# Mutating a Helical Minibinder Against a Pelagomonadales Kinase

An arginine stands out on one helix of the target, a non-specific serine/threonine protein kinase from Pelagomonadales, offering both a positive charge and a long flank to pack against. Nothing was assayed: all structures and effects on binding were predicted by a model.

Target sequence: MASLVAAPSPSPDEPSPVQPGWELLSQGAEARVYGCTVFGLPAVAKHRFRKTYRHPEIDSKLRKERTLAEARCLAKCAELGIRAPAVLVADTARHALYLERVAGLTGKAYVDEHRWKRPARVADMLRRFGEAVAVLHDAGLTHGDLTTSNVICEAAADGGLESLALIDFGLGSLSSTPEDKAVDLYVLERALISTHRDADEMWDAVRDAYREKSADPAPTLTRLDAVRARGRKRECFG

Starting binder, 67 residues: MSEEFKKIFKKLEKKYEEISGEEDVELINEINKVLEDNPDLSDEERRALFILQGKALYRKLEFLEKQ

Predicted starting complex, target first:
Amino acid sequence: MASLVAAPSPSPDEPSPVQPGWELLSQGAEARVYGCTVFGLPAVAKHRFRKTYRHPEIDSKLRKERTLAEARCLAKCAELGIRAPAVLVADTARHALYLERVAGLTGKAYVDEHRWKRPARVADMLRRFGEAVAVLHDAGLTHGDLTTSNVICEAAADGGLESLALIDFGLGSLSSTPEDKAVDLYVLERALISTHRDADEMWDAVRDAYREKSADPAPTLTRLDAVRARGRKRECFG
Amino acid sequence: MSEEFKKIFKKLEKKYEEISGEEDVELINEINKVLEDNPDLSDEERRALFILQGKALYRKLEFLEKQ
């Protein structure tokens, strides 16, 4: 039997991808993100670490599926011309995804920097955010965690916005249903409310840009009304 | 874009058109080597390589899902 095709599951103590000199940048419930260098380029290594409370074979399968799903979303963004981190390496054996390190302010930091003195820059960023989500949805992708902290504002020479990159497709999927798209937008609306004082104006700007840019916005925006109604019912119980 | 880069990129695009999803790992590795060997590429040139790499990666991942 050919060993390349029938390679066994990783050992219970699967090898870590982490190398000396990597800097831990963040850690969430499912992954650690490290600064590193790949092919001479500044990069990010996203490592989905083992969950010891799961059966090892199930845990490994789930982590592989999530790593590939994220890589698939990012690769599709590249194909479509949506600015997102390039995938440099997808190492499913070690559950590590190596991505382009995108430099710039988060959308949240960009709002905080510019909202008082240069509100037109914030308006431009929000318009581009709404347009990017529309292009994403028209292609059948959803992000799953839209927030101003999950966009990177790449600066122009004059301090304005050269481009807007969507980051962290860890919950992304290739989906075309209006329900999935509406949930994606609801997540963004709720994230704006939780993060920013002028959330209503910010949401209006994003939604209006989305509506104008989307090839078929009505089914999604109509479904969003239903998604909101379900969210309000949960809050009423509390 | 430089004329030297345009020649390299056209060759890579042709290879993408000629191979299948199973072989896309070879193209991805070749693109990564071009990136590593040419740290002075402009942002425009690097972006073009990333787009082609993304196309190859997406096709490779679709091939693997079919297996």

That arginine, target Arg72, lay beside Ala71, Ala75 and Lys76, facing the binder's third helix. The binder's second helix met target Phe39 and Leu41. All mutations below were in the binder, and the starting design was the first running best.

## 1. Asn29Met, Glu36Ala and Tyr58Trp

Asn29 had no stable contact, Glu36 rested on target Phe39, and Tyr58 lay against target Arg72, Ala75 and Lys76. In the modelled complex, this variant was predicted to bind far less favorably than the running best.

Met29 and Ala36 both touched Phe39, and Trp58 additionally reached target Glu79 and Leu174. However, binder Phe50 left Leu41 and binder Glu62 lost its salt bridge to Arg72, suggesting a shifted fit that no single mutation could be blamed for.

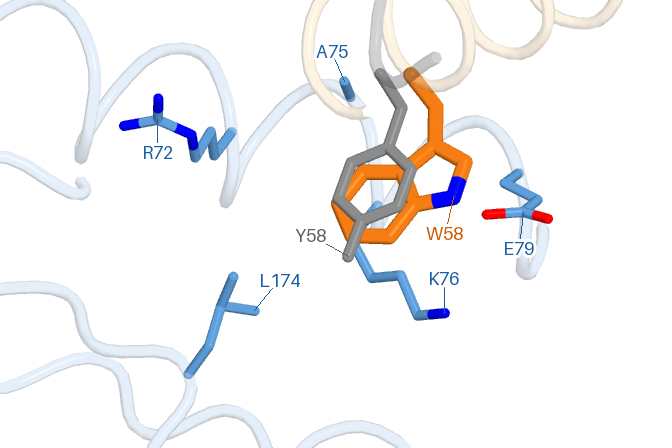
Tyr58Trp beside target Arg72, Ala75, Lys76, Glu79 and Leu174, with the old side chain gray, the new one orange and the target's residues blue. The close-ups each come from a single predicted structure, whose polar contacts are dashed; the text counts only contacts that most of the models share.

## 2. Gln53Met and Glu65Asp

Gln53 grazed target Val87 and Leu88, and Glu65 grazed target Arg72. With both mutations applied, predicted binding was reduced.

Met53 remained peripheral. Asp65 formed a salt bridge with Arg72, but binder Tyr58 and Glu62 lost hold of that arginine, perhaps outweighing the gain.

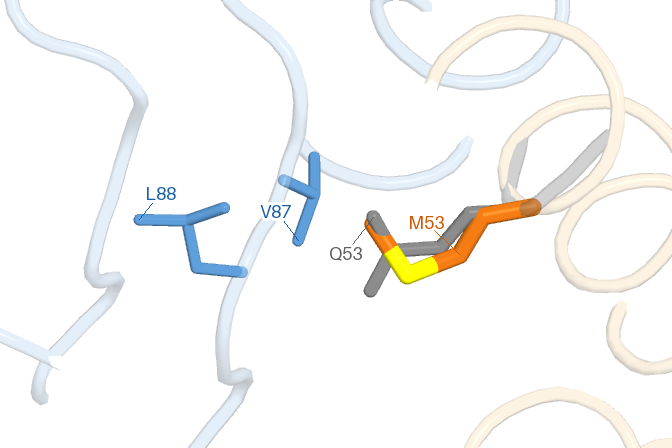
Gln53Met beside target Val87 and Leu88.

## 3. Asn32Gln

Asn32, in the second helix, touched target Phe39 and hydrogen-bonded to the backbone of target Leu88. The variant was predicted to bind far less avidly than the running best.

It could not be placed reliably on the target. Glutamine keeps the amide but adds a methylene, so this spot may have had little room for extra length.

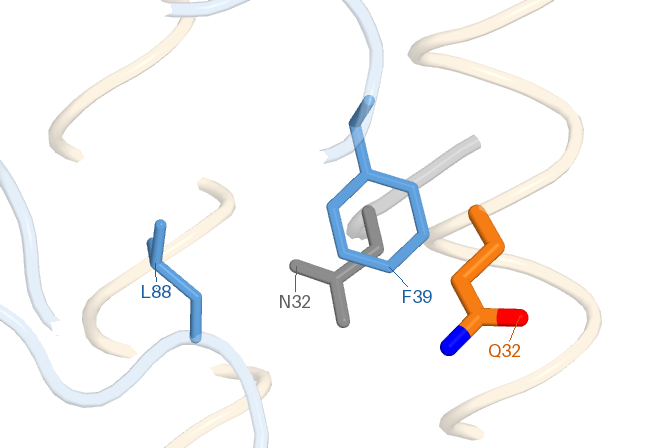
Asn32Gln beside target Phe39 and Leu88.

## 4. Asn32Gln and Phe50Leu

The same mutation was paired with replacement of Phe50, which nestled among target Leu41, Ala86, Leu88 and Glu100. One would expect this variant to bind much more weakly than the running best.

Its position was uncertain. Leucine might underfill this largely hydrophobic patch, but Asn32Gln alone had already sufficed for a large predicted loss.

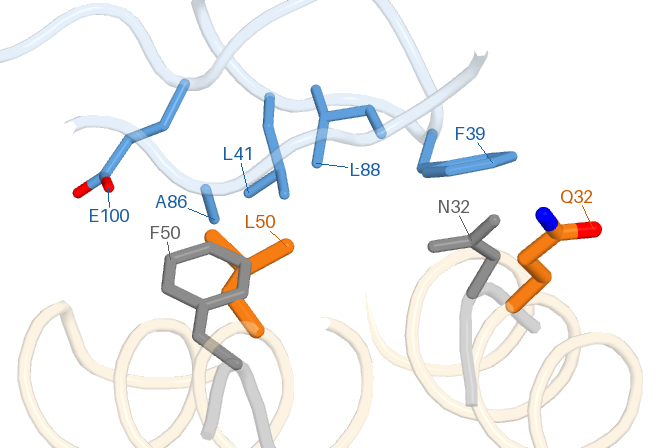
Phe50Leu and Asn32Gln with target Phe39, Leu41, Ala86, Leu88 and Glu100.

## 5. Gln53Met, Tyr58Trp and Glu65Asp

The marginal Gln53 and Glu65 were mutated together with Tyr58, which covered target Arg72, Ala75 and Lys76. Computed binding was much lower.

No dependable complex emerged, leaving no contacts to explain the result.

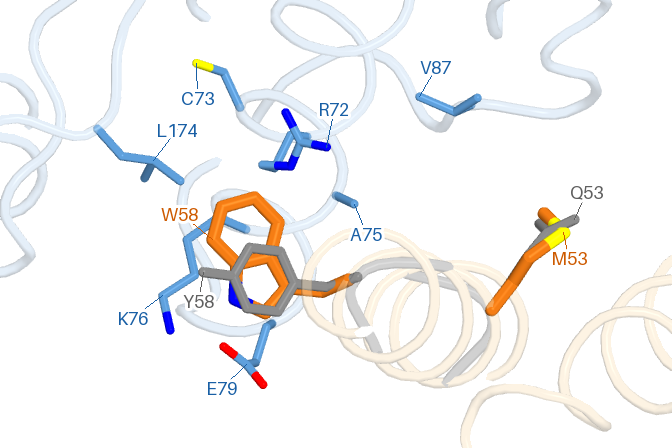
Tyr58Trp and Gln53Met, laid onto the earlier design's pose, with target Arg72, Ala75, Lys76, Glu79, Val87 and Leu174.

## 6. Lys55Arg and Tyr58Glu

Lys55 leaned on target Glu79, next to Tyr58 on the same target helix. The predicted effect was strongly unfavorable for binding.

The binding mode was unresolved. Glutamate might have complemented target Arg72 and Lys76, but it removed a broad ring and put an acid near Glu79. Lys55Arg may also have contributed.

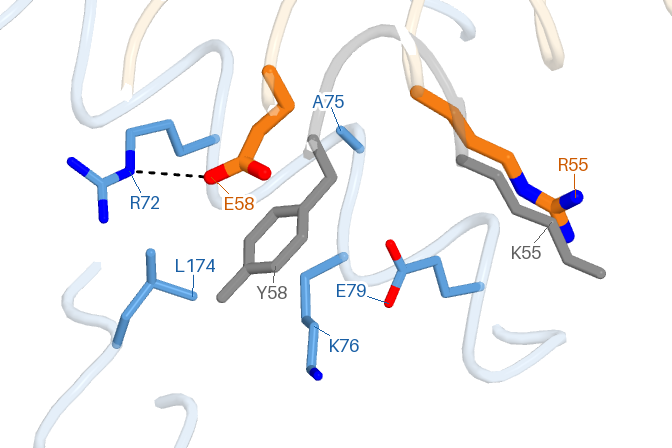
Tyr58Glu and Lys55Arg with target Arg72, Ala75, Lys76, Glu79 and Leu174.

## 7. Glu44Lys, Ile51Thr and Leu61Phe

Glu44 had no lasting contact, Ile51 brushed target Ala78, and Leu61 sat on target Ala71 and Arg72. In the modelled complex, this variant was predicted to bind more favorably than the running best, and all three mutations were carried forward.

Lys44 and Thr51 added no contacts. Phe61 extended to target Leu68, while binder Tyr58 gained target Glu79. A larger ring plausibly covered the helix better, although its contribution was not isolated.

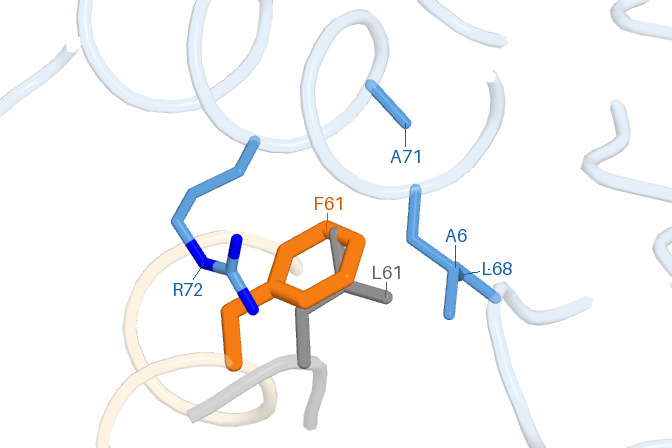
Leu61Phe beside target Ala6, Leu68, Ala71 and Arg72.

## 8. Phe50Trp, Gln53Met and Phe61Arg

Phe50 occupied the patch around target Leu88, Gln53 skirted it, and Phe61 covered target Leu68, Ala71 and Arg72. With these mutations applied, predicted binding was much reduced.

The model found no convincing placement. Trp50 may have been too bulky, and Arg61 would have brought positive charge toward Arg72.

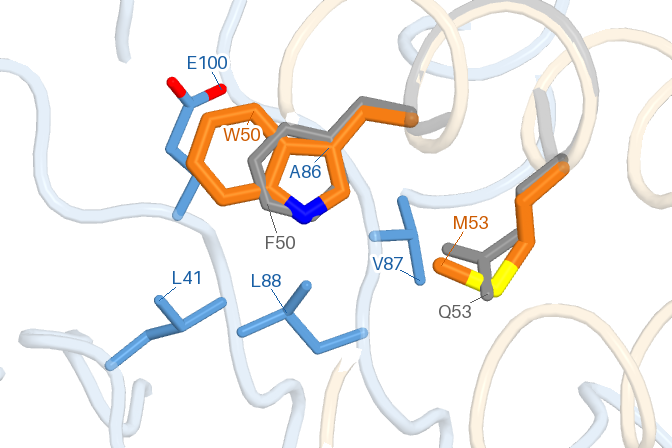
Phe50Trp and Gln53Met, laid onto the earlier design's pose, with target Leu41, Ala86, Val87, Leu88 and Glu100.

## 9. Glu36Lys

Glu36 lay against Phe39, in a target loop. The variant was expected to bind about as well as the running best, which was retained.

Lys36 kept the contact despite the reversed charge, suggesting that the ring met mainly the side chain's hydrocarbon portion.

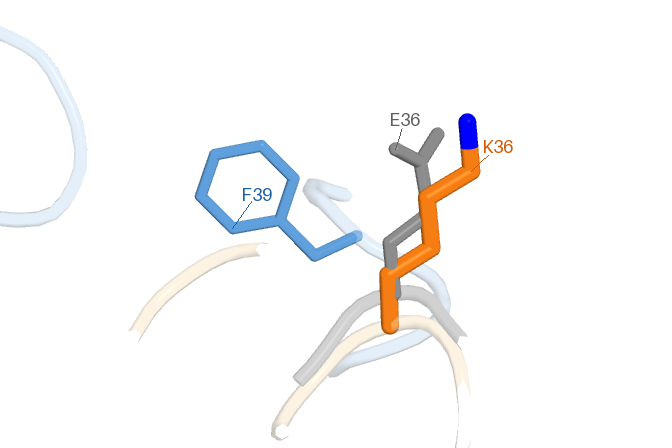
Glu36Lys beside target Phe39.

## 10. Asn32Lys and Lys55Leu

In the running best, Asn32 touched target Phe39 without its earlier hydrogen bond, and Lys55 only skimmed target Glu79. One would expect this variant to bind far more weakly.

Its placement was doubtful. Lysine, like glutamine, may have been too long for position 32, though Lys55Leu could not be excluded as a cause.

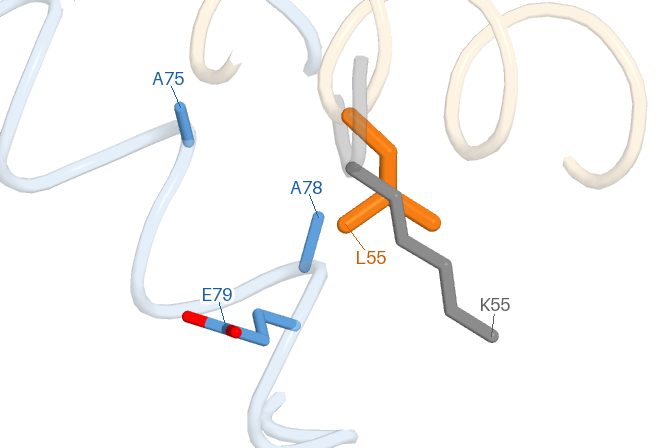
Lys55Leu beside target Ala75, Ala78 and Glu79.

## 11. Asn29Tyr, Arg47Phe and Phe50Leu

Asn29 was free of steady contacts, and Phe50 covered the patch around target Leu88. Arg47 lay against the like-charged target Arg83 and formed a salt bridge with target Glu154, having initially paired with Glu100. Predicted binding was much lower.

No trustworthy structure resulted. Losing the salt bridge and shrinking Phe50 may have cost more than any relief of repulsion.

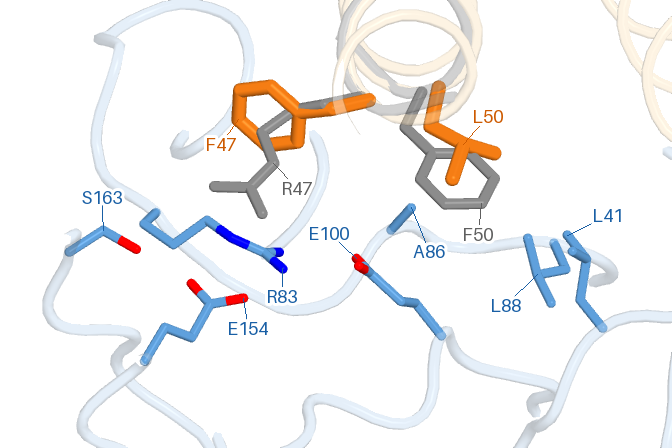
Phe50Leu and Arg47Phe, laid onto the earlier design's pose, with target Leu41, Arg83, Ala86, Leu88, Glu100 and Glu154.

## 12. Tyr58Trp

Tyr58 now spanned target Arg72, Ala75, Lys76 and Glu79. The computed effect was favorable for binding, and the variant became the running best.

Trp58 kept those contacts and added target Leu174, probably because its larger ring reached further. The predicted losses in designs 1 and 5 may therefore have reflected the accompanying mutations or the earlier background.

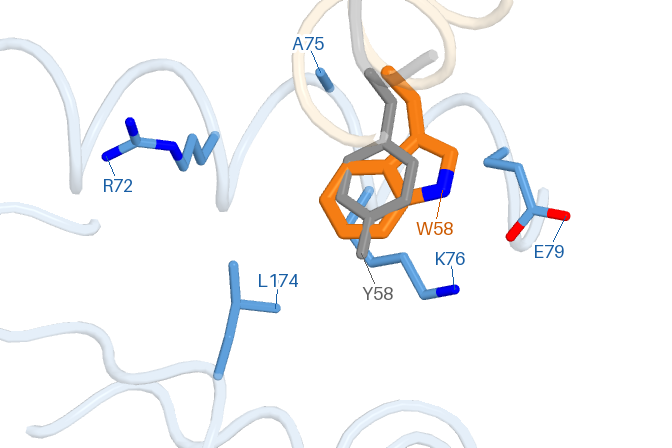
Tyr58Trp beside target Arg72, Ala75, Lys76, Glu79 and Leu174.

## 13. Lys60Tyr and Glu65Asp

Lys60 had no regular partner, while Glu65 by now formed a salt bridge with target Arg72. In the modelled complex, this variant was predicted to bind more favorably than the running best, and both mutations were kept.

Tyr60 lightly touched target Val5, and the shorter Asp65 preserved the bridge. These small differences did not clearly explain the gain.

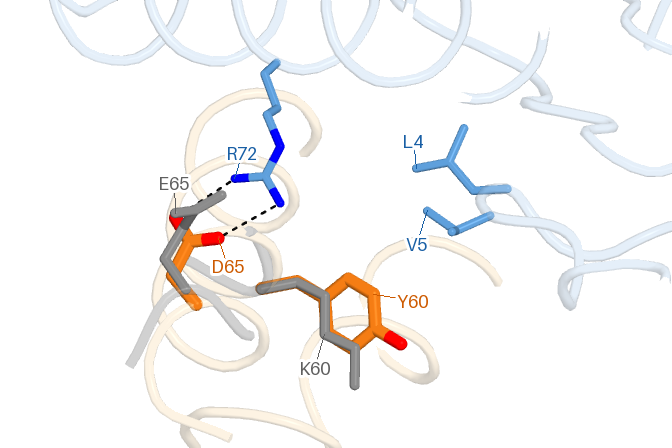
Glu65Asp and Lys60Tyr with target Leu4, Val5 and Arg72.

## 14. Leu35Phe, Glu36Tyr and Asp65Gly

Leu35 met target Leu41, Glu36 met target Phe39, and Asp65 paired with target Arg72. With these mutations applied, computed binding was reduced.

Both new rings merely kept the existing partners, and binder Asn32 regained its hydrogen bond to target Leu88. Gly65 lost the salt bridge and may have loosened the helix, plausibly contributing to the decline.

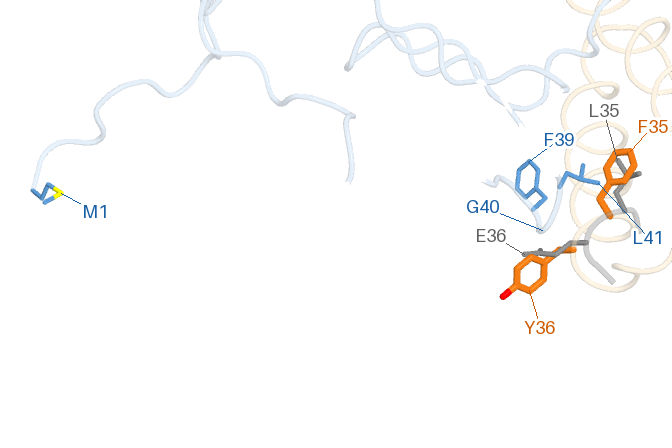
Leu35Phe and Glu36Tyr with target Met1, Phe39, Gly40 and Leu41.

## 15. Arg47Gly, Gly54Tyr and Trp58Lys

Arg47 bridged to target Glu154, Gly54 lay just off target Ala75 and Ala78, and Trp58 covered target Ala75, Lys76, Glu79 and Leu174. The variant was predicted to bind far less avidly than the running best.

Its orientation could not be established. The lost salt bridge, crowding by Tyr54 and removal of the tryptophan ring were all possible causes.

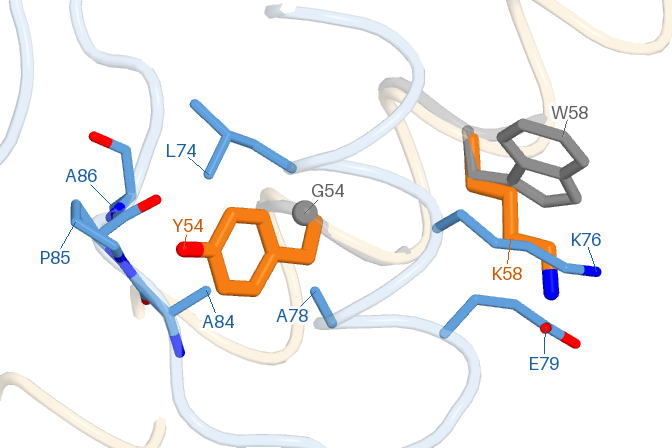
Trp58Lys and Gly54Tyr, laid onto the earlier design's pose, with target Leu74, Lys76, Ala78, Glu79 and Ala86.

## 16. Trp58Pro

Trp58 stretched from target Ala75 to Leu174. One would expect this variant to bind much more weakly than the running best.

No reliable complex was obtained. Proline probably both removed the broad packing surface and distorted the third helix, since it lacks a backbone amide hydrogen.

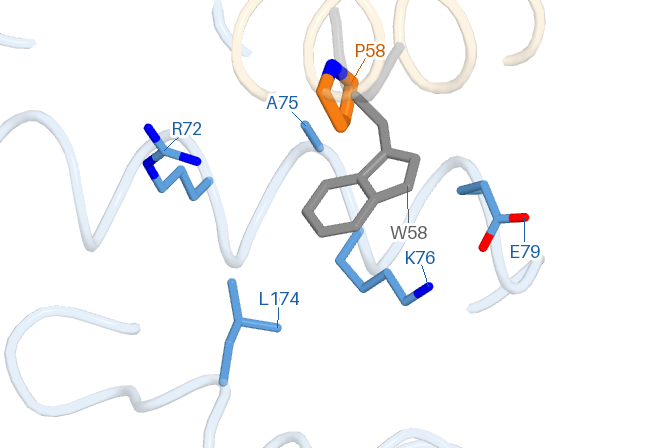
Trp58Pro, laid onto the earlier design's pose, with target Arg72, Ala75, Lys76, Glu79 and Leu174.

## What the target asked of a binder

Design 13 was best overall, carrying Glu44Lys, Ile51Thr, Tyr58Trp, Lys60Tyr, Leu61Phe and Glu65Asp. Its interface was modelled confidently, and its predicted binding far exceeded that of the start.

Final binder: MSEEFKKIFKKLEKKYEEISGEEDVELINEINKVLEDNPDLSDKERRALFTLQGKALWRYFEFLDKQ

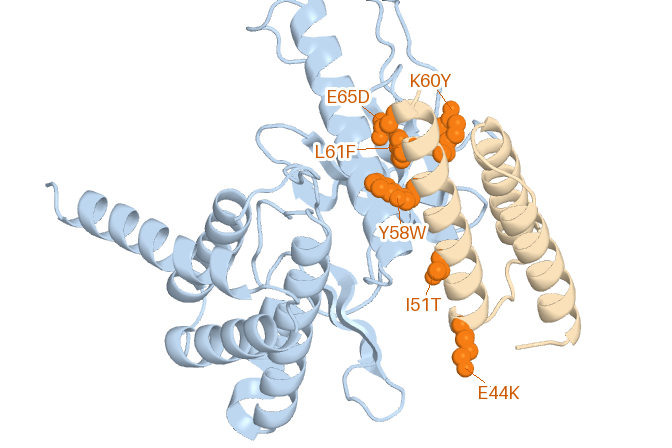
The final complex, with the target pale blue, the binder pale orange and side chains that differ from the start as orange spheres.

The predictions favored broad hydrophobic side chains on the binder's third helix: Phe50 among target Leu41, Ala86 and Leu88, Leu57 against Leu4, Ala75 and Val87, Phe61 over Ala71, Arg72 and Ala75, and, best supported, Trp58 reaching Leu174. Salt bridges flanked this core, from binder Arg47 to target Glu154 and binder Asp65 to target Arg72. On the second helix, Leu35 met target Leu41 and the short Asn32 was preferred beside target Phe39, while position 36 accepted either charge.

The predictions argued most directly against lengthening Asn32 or placing proline at 58. Resizing Phe50, placing charges at 58 or 61, and removing either salt bridge also appeared unfavorable, though only in combination with other mutations.